# Side-chain swaps in a minibinder for the aPKC PB1 domain

Our target was the PB1 domain of atypical protein kinase C from Drosophila melanogaster.

Target sequence: SITVKTAYNGQIIITTINKNISYEELCYEIRNICRFPLDQPFTIKWVDEENDPCTISTKMELDEAIRLYEMNFDSQLVIHVFPN

Starting minibinder: QLDLSPDVNRRILRYLREALANATEAEFAKGPPLQIPAPEENGGGEEEGGPPVTVYVRVHSREDALLIYEKAKASLQ

Structure prediction before any mutation:
């Protein structure tokens, strides 16, 4: 499992996700964590080693974030959520 | 290694230790987020470091709770 720190609206929610999580499953989890209505769009960004925000909007981008997290031996994946 | 203040990490350890000792597996599976108060009340003088952040912990299994427990413990050395 991967430890995730999700930052939203002055809150930090610490959770775990499966390495094989799909993008749709991640969005579902984020919607539940942030308590978004079903039709609320939002943007997910993760923070890389240089503290730069990187968008996660596809399965490919999610897989890249997880691969880099594992390659860098990071202790946690930091995600920021922005309602649109 | 959660990159949180030592006070927050100690509160996470306390909560998870109690949860691991007492909670049923069903409670972990649907566990509500644990709200951990920000340590601002004892802050001497006003620091420039932004408003207090409310921290929640939510895990779906004992295995994941143990993972977070060990990371918080490692953060305290």
């Amino acid at each position: 499992s991967i430890t995730v720190k999700t930052a939203y609206n002055g809150q930090i929610i610490i959770t775990t996700i499966n390495k094989n999580i799909s993008y749709e499953e991640l969005c579902y989890e984020i919607r539940n964590i942030c308590r978004f209505p079903l039709d609320q769009p939002f943007t997910i960004k993760w923070v890389d080693e240089e503290n730069d925000p990187c968008t996660i909007s596809t399965k490919m981008e999610l897989d890249e974030a997880i691969r880099l997290y594992e390659m860098n031996f990071d202790s946690q994946l930091v995600i920021h959520v922005f309602p649109n | 290694q959660l990159d949180l203040s030592p006070d927050v990490n100690r509160r996470i350890l306390r909560y998870l230790r109690e949860a691991l000792a007492n909670a049923t597996e069903a409670e972990f599976a649907k566990g509500p987020p644990l709200q951990i108060p920000a340590p601002e009340e004892n802050g001497g003088g006003e620091e420039e470091g932004g408003p207090p952040v409310t921290v929640y912990v939510r895990v779906h299994s004992r295995e994941d709770a143990l993972l977070i427990y060990e990371k918080a413990k490692a953060s305290l050395q």

Every structure and binding effect here came from computation, and none was measured.

## The binder's N-terminal loop and pairing strand

The first mutant, D3S+L67A, was expected to weaken binding. The binder's Asp3, in the N-terminal loop, had hydrogen-bonded to target Gln76, while its Leu67, in the third helix, had rested against target Ser1. With both shortened, no reliable bound arrangement emerged, and neither swap could be singled out. The starting design remained the running best.

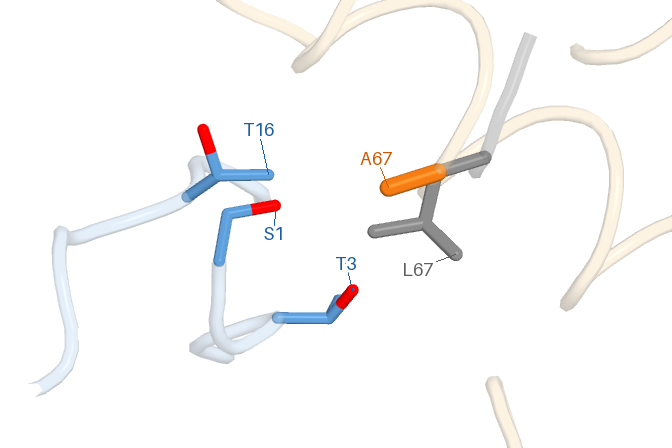
L67A is shown with the old side chain gray, the new one orange, and target Ser1, Thr3 and Thr16 blue. Throughout, dashed lines are the polar contacts of just the one model drawn; some don't hold up in repeat predictions, and the text doesn't count them.

Following L2R, the target was predicted to be bound less well than by the running best. The backbone of binder Leu2 had hydrogen-bonded to target Lys5 and Gln76. A long, positively charged arginine may have been awkward near that lysine, but the mutant's placement was too uncertain to tell.

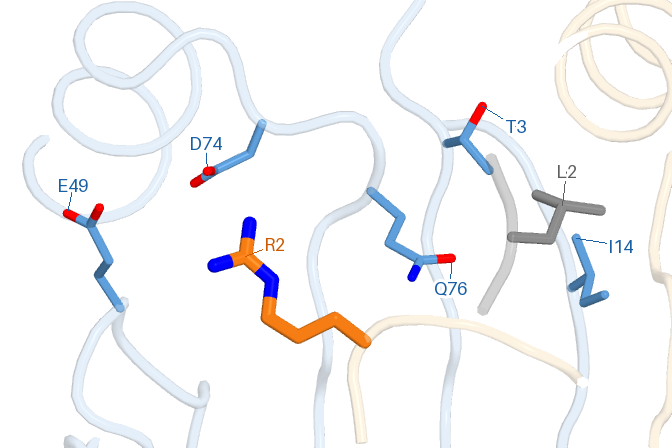
L2R is laid onto the earlier design's pose, with target Thr3, Ile14, Glu49, Asp74 and Gln76.

In silico, the V53I mutant's affinity was on par with the running best. In the loop just before the binder's second strand, valine and isoleucine both leaned on target Ile12. The extra carbon apparently added little, and valine stayed.

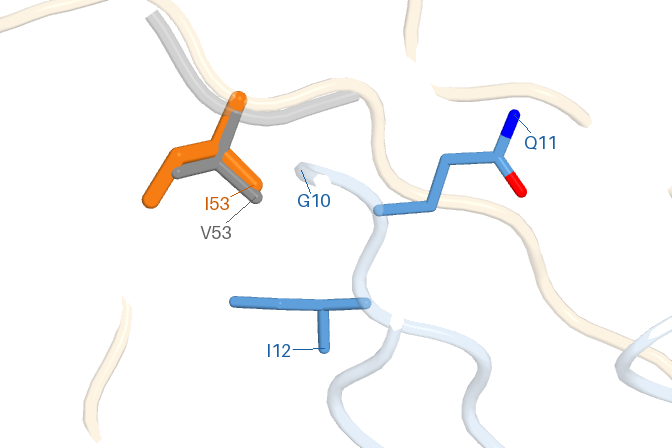
V53I is shown beside target Gly10, Gln11 and Ile12.

As a variant of the running best, Q1S+G31M was modelled as a stronger binder, and both swaps were carried forward. The binder's new Ser1 kept the backbone hydrogen bond to target Ser75, while its loop position 31 made no lasting contact before or after. Binder Val55 shifted from target Ile14 to Ile12, and binder Asp64 lost a hydrogen bond to target Ser1. None of this clearly explained the gain, or which swap supplied it.

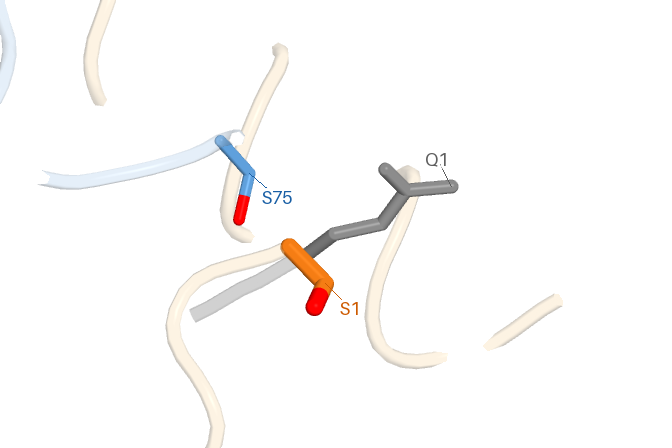
Q1S is shown with target Ser75.

On a quick computed pass, Y56I seemed to help binding, and it joined the running best. This position lay in the binder's second strand, which paired with a target strand. Like tyrosine, isoleucine made backbone hydrogen bonds with target Ile12 and Ile14 and lay against Gln11 and Ile13. Elsewhere, binder Leu67 reached target Ile2, and binder Val55 drew back from target Ile12. Beta-branched residues favor strands, so a compact hydrophobic one plausibly suited both this backbone and the neighboring target Ile13.

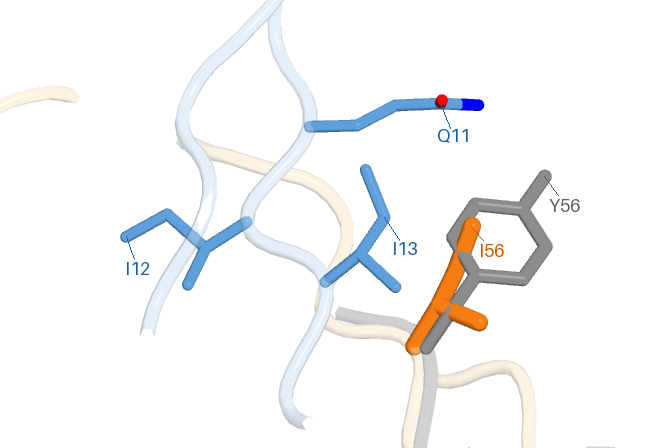
Y56I is shown against target Gln11, Ile12 and Ile13.

L2Q+L4V left the binder's predicted hold on the target as it was, and neither swap was kept. Binder Gln2 preserved the hydrogen bond to target Lys5, which needed only its backbone. Binder Val4, like the leucine before it, merely grazed the target near Lys5. Farther off, binder Lys71 traded target Thr3 for Gln76.

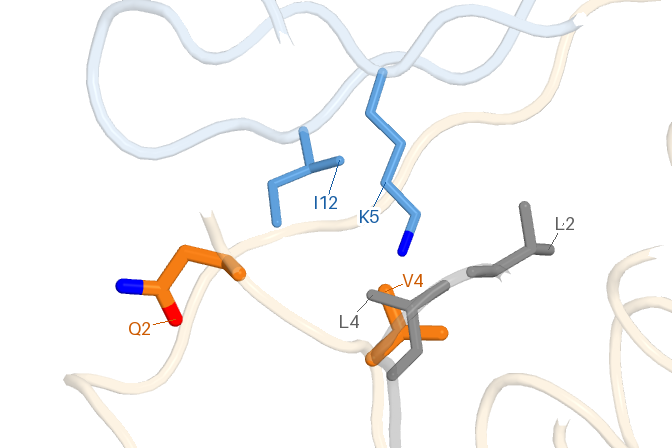
L2Q+L4V is shown near target Lys5 and Ile12, with the old binder laid onto the new pose.

## The third helix, the strand and the flanking loops

D64N was expected to leave binding unchanged. From the binder's third helix, aspartate and asparagine each sat against target Thr16 and hydrogen-bonded to it. The two are nearly the same shape, which suggested that the negative charge was dispensable. Asp64 stayed in the running best.

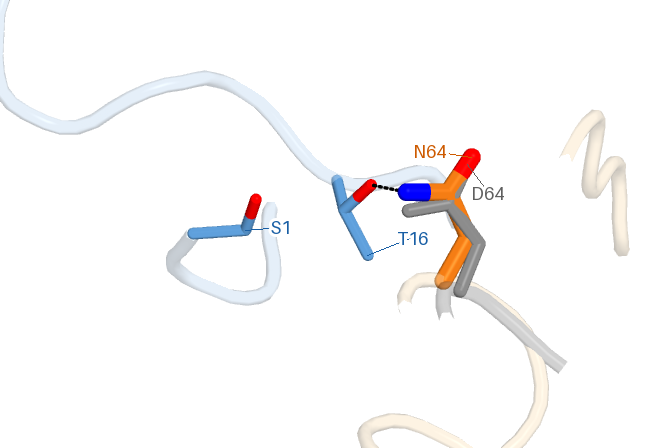
D64N is shown with target Ser1 and Thr16.

After I56E, the modelled target was bound more weakly than by the running best. Glutamate kept the backbone pairing and the contact with target Ile13, and it even formed a hydrogen bond to target Gln11, while binder Arg58 gained packing against target Thr15 and Ile33. So why the decline? Probably a charged group beside a hydrophobic isoleucine, together with a lower preference for strands, cost more than the hydrogen bond repaid.

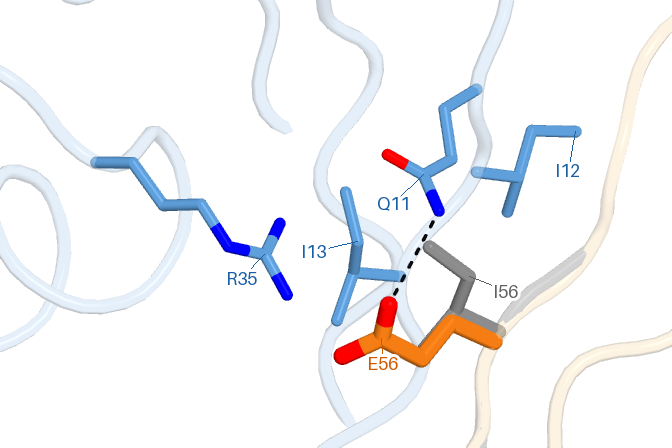
I56E is shown among target Gln11, Ile12, Ile13 and Arg35.

The computed affinity of L4K+V53K matched that of the running best, so the pair was set aside. Binder Lys4 lost leucine's faint touch on target Lys5 and Ile14. Binder Lys53 covered target Gly10 and Ile12, as valine had, and added Gln11, while binder Leu2 picked up target Ile14. At position 53, lysine's hydrocarbon stem may have stood in for valine.

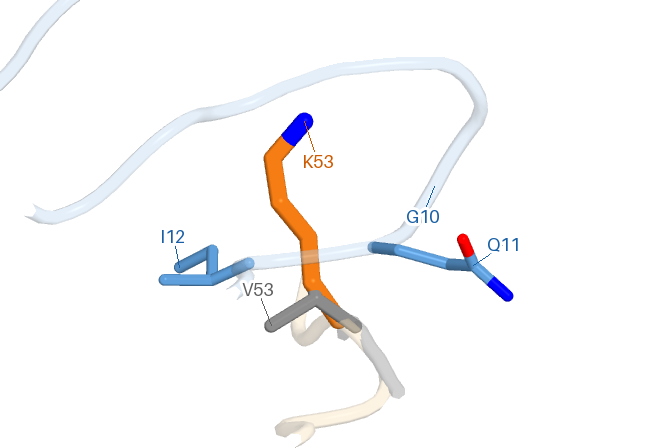
V53K is shown alongside target Gly10, Gln11 and Ile12.

Built on the running best, D3P was a stronger binder by prediction, and it was carried forward. Binder Asp3 had by now only brushed target Lys5 and Gln76, and proline only brushed Lys5. But next door, binder Leu2 settled onto target Ile12 and Val78. Binder Lys71 also moved from target Thr3 to Gln76, and binder Ile56 let go of target Gln11. One reading was that a less polar residue at position 3 helped the loop seat its leucine on a hydrophobic patch.

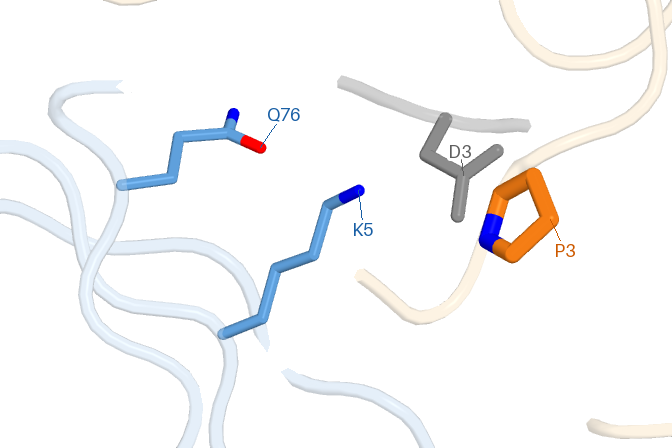
D3P is shown near target Lys5 and Gln76.

At a glance, K71Q seemed binding-neutral in the predictions. In the binder's third helix, lysine had leaned on target Gln76. Glutamine instead lay against target Thr3 and Ser75, hydrogen-bonding to the former and to the latter's backbone, while binder Ile68 lost target Thr15. Surface hydrogen bonds compete with water, which may be why these brought no net gain. Lysine was retained.

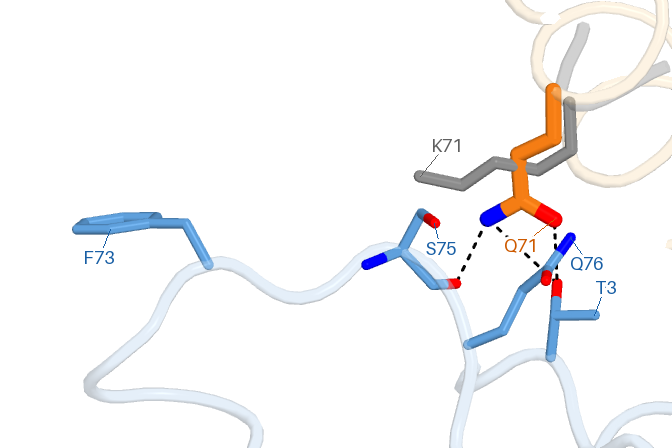
K71Q is shown with target Thr3, Phe73, Ser75 and Gln76.

## Around the target's Lys5, Ile12 and Ile14

L4F left the binder's modelled hold far looser than that of the running best. Binder Leu4 had rested on target Lys5, and phenylalanine reached Ile12 and Ile14 as well. Among other shifts, however, binder Leu2 lost target Ile12 and binder Ile68 lost target Thr15. The ring seemed to win its contacts by crowding a surface that other side chains already used.

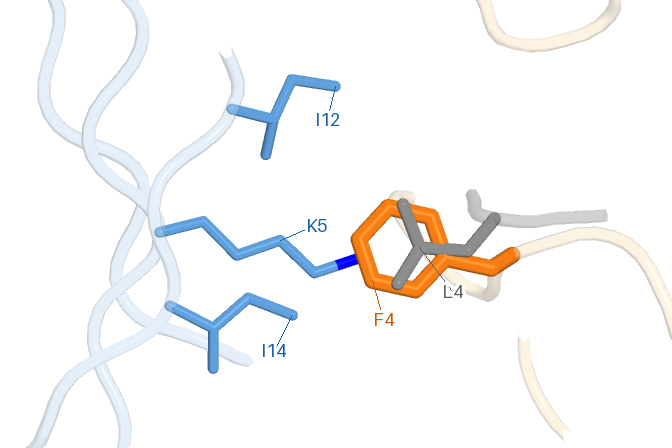
L4F is shown against target Lys5, Ile12 and Ile14.

V55L was expected to weaken binding greatly. In the binder's pairing strand, valine had only skimmed target Ile12 and Ile14. Leucine pressed on both, and binder Leu4 came away from target Lys5. Again, closer hydrophobic contact did not pay. Leucine may have been too long for the space, and it gave up valine's strand-friendly branching.

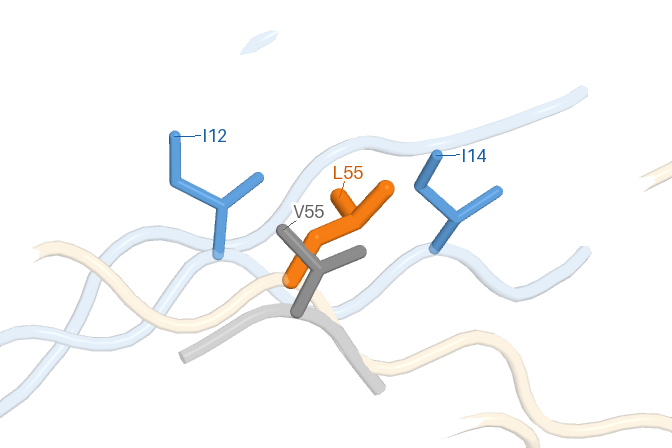
V55L is shown with target Ile12 and Ile14.

Following P3W, the target was predicted to be bound about as well as by the running best. Where proline had hardly met target Lys5, tryptophan spread across target Thr3, Lys5, Ile14 and Gln76 and made a backbone hydrogen bond to Lys5. Binder Lys71 lost target Gln76, while binder Ile56 regained target Gln11. The added surface may simply have offset the loss of proline's rigidity, and proline stayed.

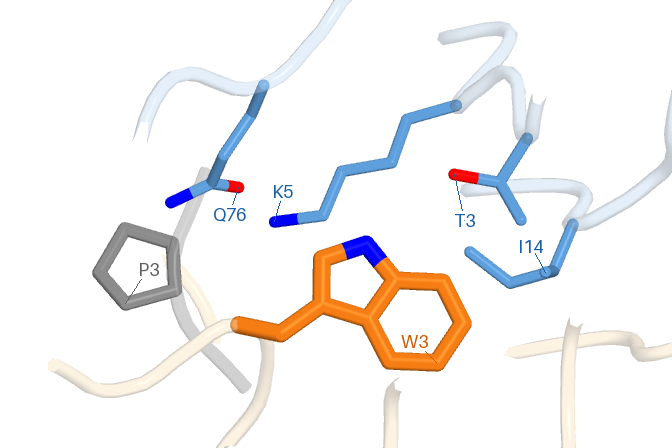
P3W is shown with target Thr3, Lys5, Ile14 and Gln76, the old binder laid onto the new pose.

## The helix and loop on either side of the strand

In silico, the affinity of L67A on its own was level with the running best, which kept leucine. Binder Leu67 had lain against target Ser1, whereas alanine made only glancing contact with target Ser1, Thr3 and Thr16. Binder Ile56 and Lys71 picked up target Gln11 and Thr3, respectively. The leucine thus looked dispensable, casting suspicion on D3S in the first mutant, although the surrounding sequence had since changed.

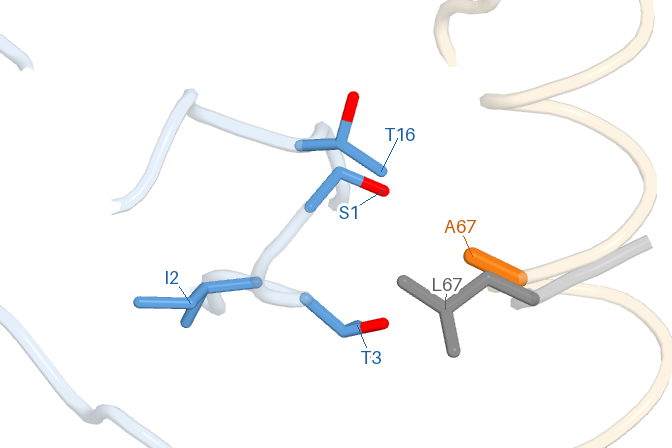
L67A is shown near target Ser1, Ile2, Thr3 and Thr16.

As a variant of the running best, L2V+I12R was a far weaker binder by computation. Binder Leu2 had nestled against target Ile12 and Val78, with its backbone bonded to target Lys5. The binder's own Ile12, in its first helix, had only just reached target Ile14. The mutant could not be placed with confidence. Valine may have fallen short of the patch, or arginine may have brought charge into hydrophobic surroundings, but the two effects could not be separated.

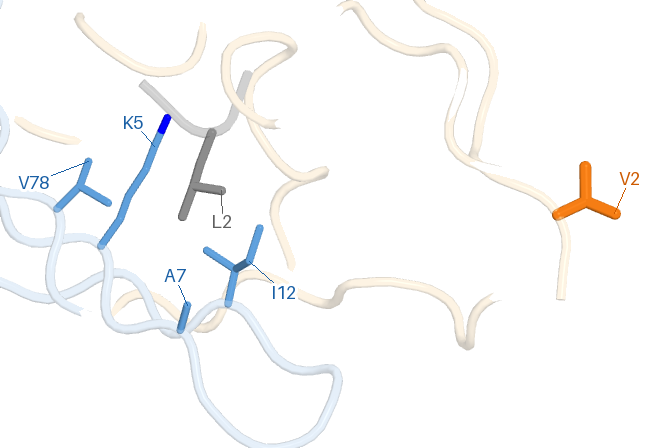
L2V is laid onto the earlier design's pose, with target Lys5, Ala7, Ile12 and Val78.

A quick look at D64H suggested that it hurt predicted binding. Histidine in the binder's third helix kept both the hydrogen bond and the packing with target Thr16, and binder Ile56 regained target Gln11, so the contacts did not explain the loss. Since asparagine had been tolerated, the ring's bulk was a likelier cause than the missing negative charge.

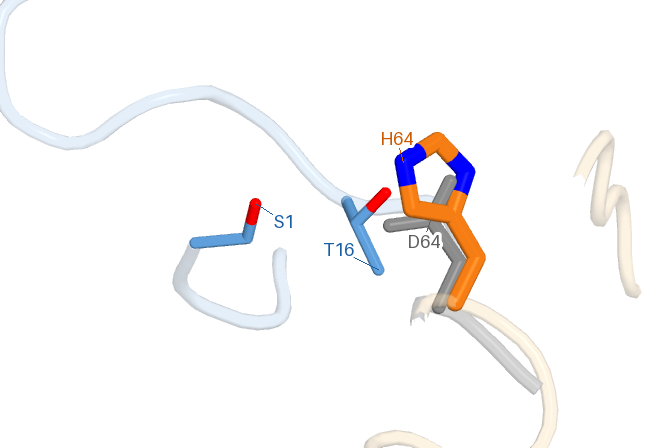
D64H is shown beside target Ser1 and Thr16.

L4W+R58F left the predicted grip on the target much looser than the running best's. Binder Trp4 touched target Ile14 as well as Lys5. In the strand, binder Phe58 kept arginine's backbone bond with target Ile14 and its contact with Thr15, and added Ile13 and Ile33. Although binder Val55 gained target Ile14, binder Leu2 lost its bond to target Lys5, and binder Val53 and Ile68 lost target Gly10 and Thr15, respectively. The result echoed L4F, but R58F was never tested alone and may have contributed.

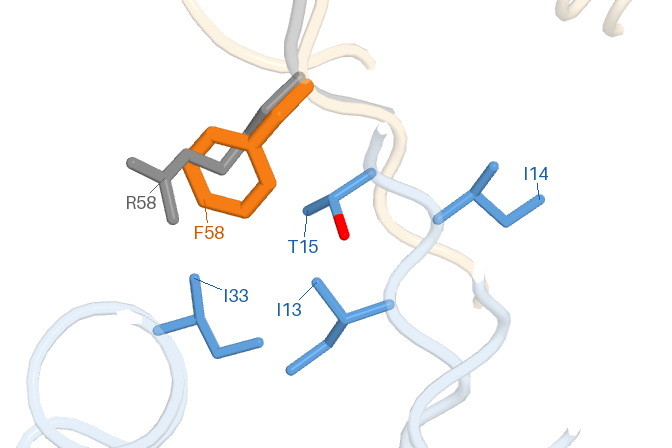
R58F is shown among target Ile13, Ile14, Thr15 and Ile33.

## The whole interface

The best design overall carried Q1S+D3P+G31M+Y56I. It was predicted to bind far better than the start, with a confidently modelled interface.

Final sequence: SLPLSPDVNRRILRYLREALANATEAEFAKMPPLQIPAPEENGGGEEEGGPPVTVIVRVHSREDALLIYEKAKASLQ

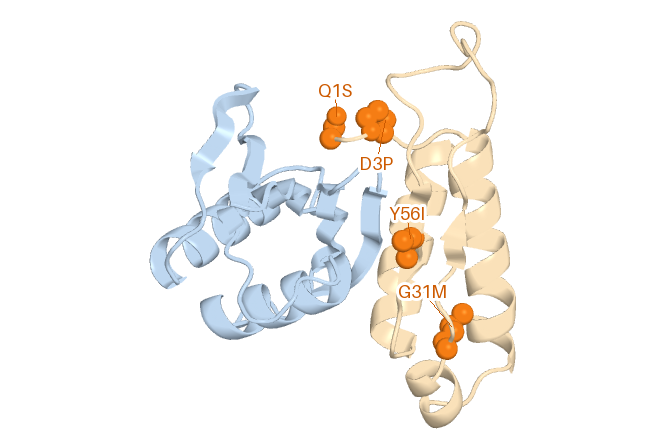
The final complex is shown with the target pale blue, the binder pale orange, and the side chains of Q1S+D3P+G31M+Y56I as orange spheres.

So what did this target want? The predictions favored a binder strand whose positions 54, 56 and 58 paired with the backbone of target Gly10, Ile12 and Ile14. Along that strand they preferred compact, beta-branched hydrophobic residues: valine over leucine at 55, and isoleucine over tyrosine or glutamate at 56. Binder Val57 and Ile68, never varied, covered target Ile14.

In the binder's N-terminal loop, the favored arrangement put Leu2 on target Ile12 and Val78, with proline or tryptophan at position 3 and a nonaromatic residue at 4. In its third helix, position 64 did best with a small hydrogen-bonding side chain, aspartate or asparagine, facing target Thr16. Binder positions 53, 67 and 71 were more forgiving.

The predictions argued against arginine at binder position 2, aromatic rings at 4, extra length at 55, negative charge at 56 and histidine at 64. Above all, they favored preserving the fit around target Ile12 and Ile14, where larger side chains could gain contacts of their own while their neighbors lost theirs.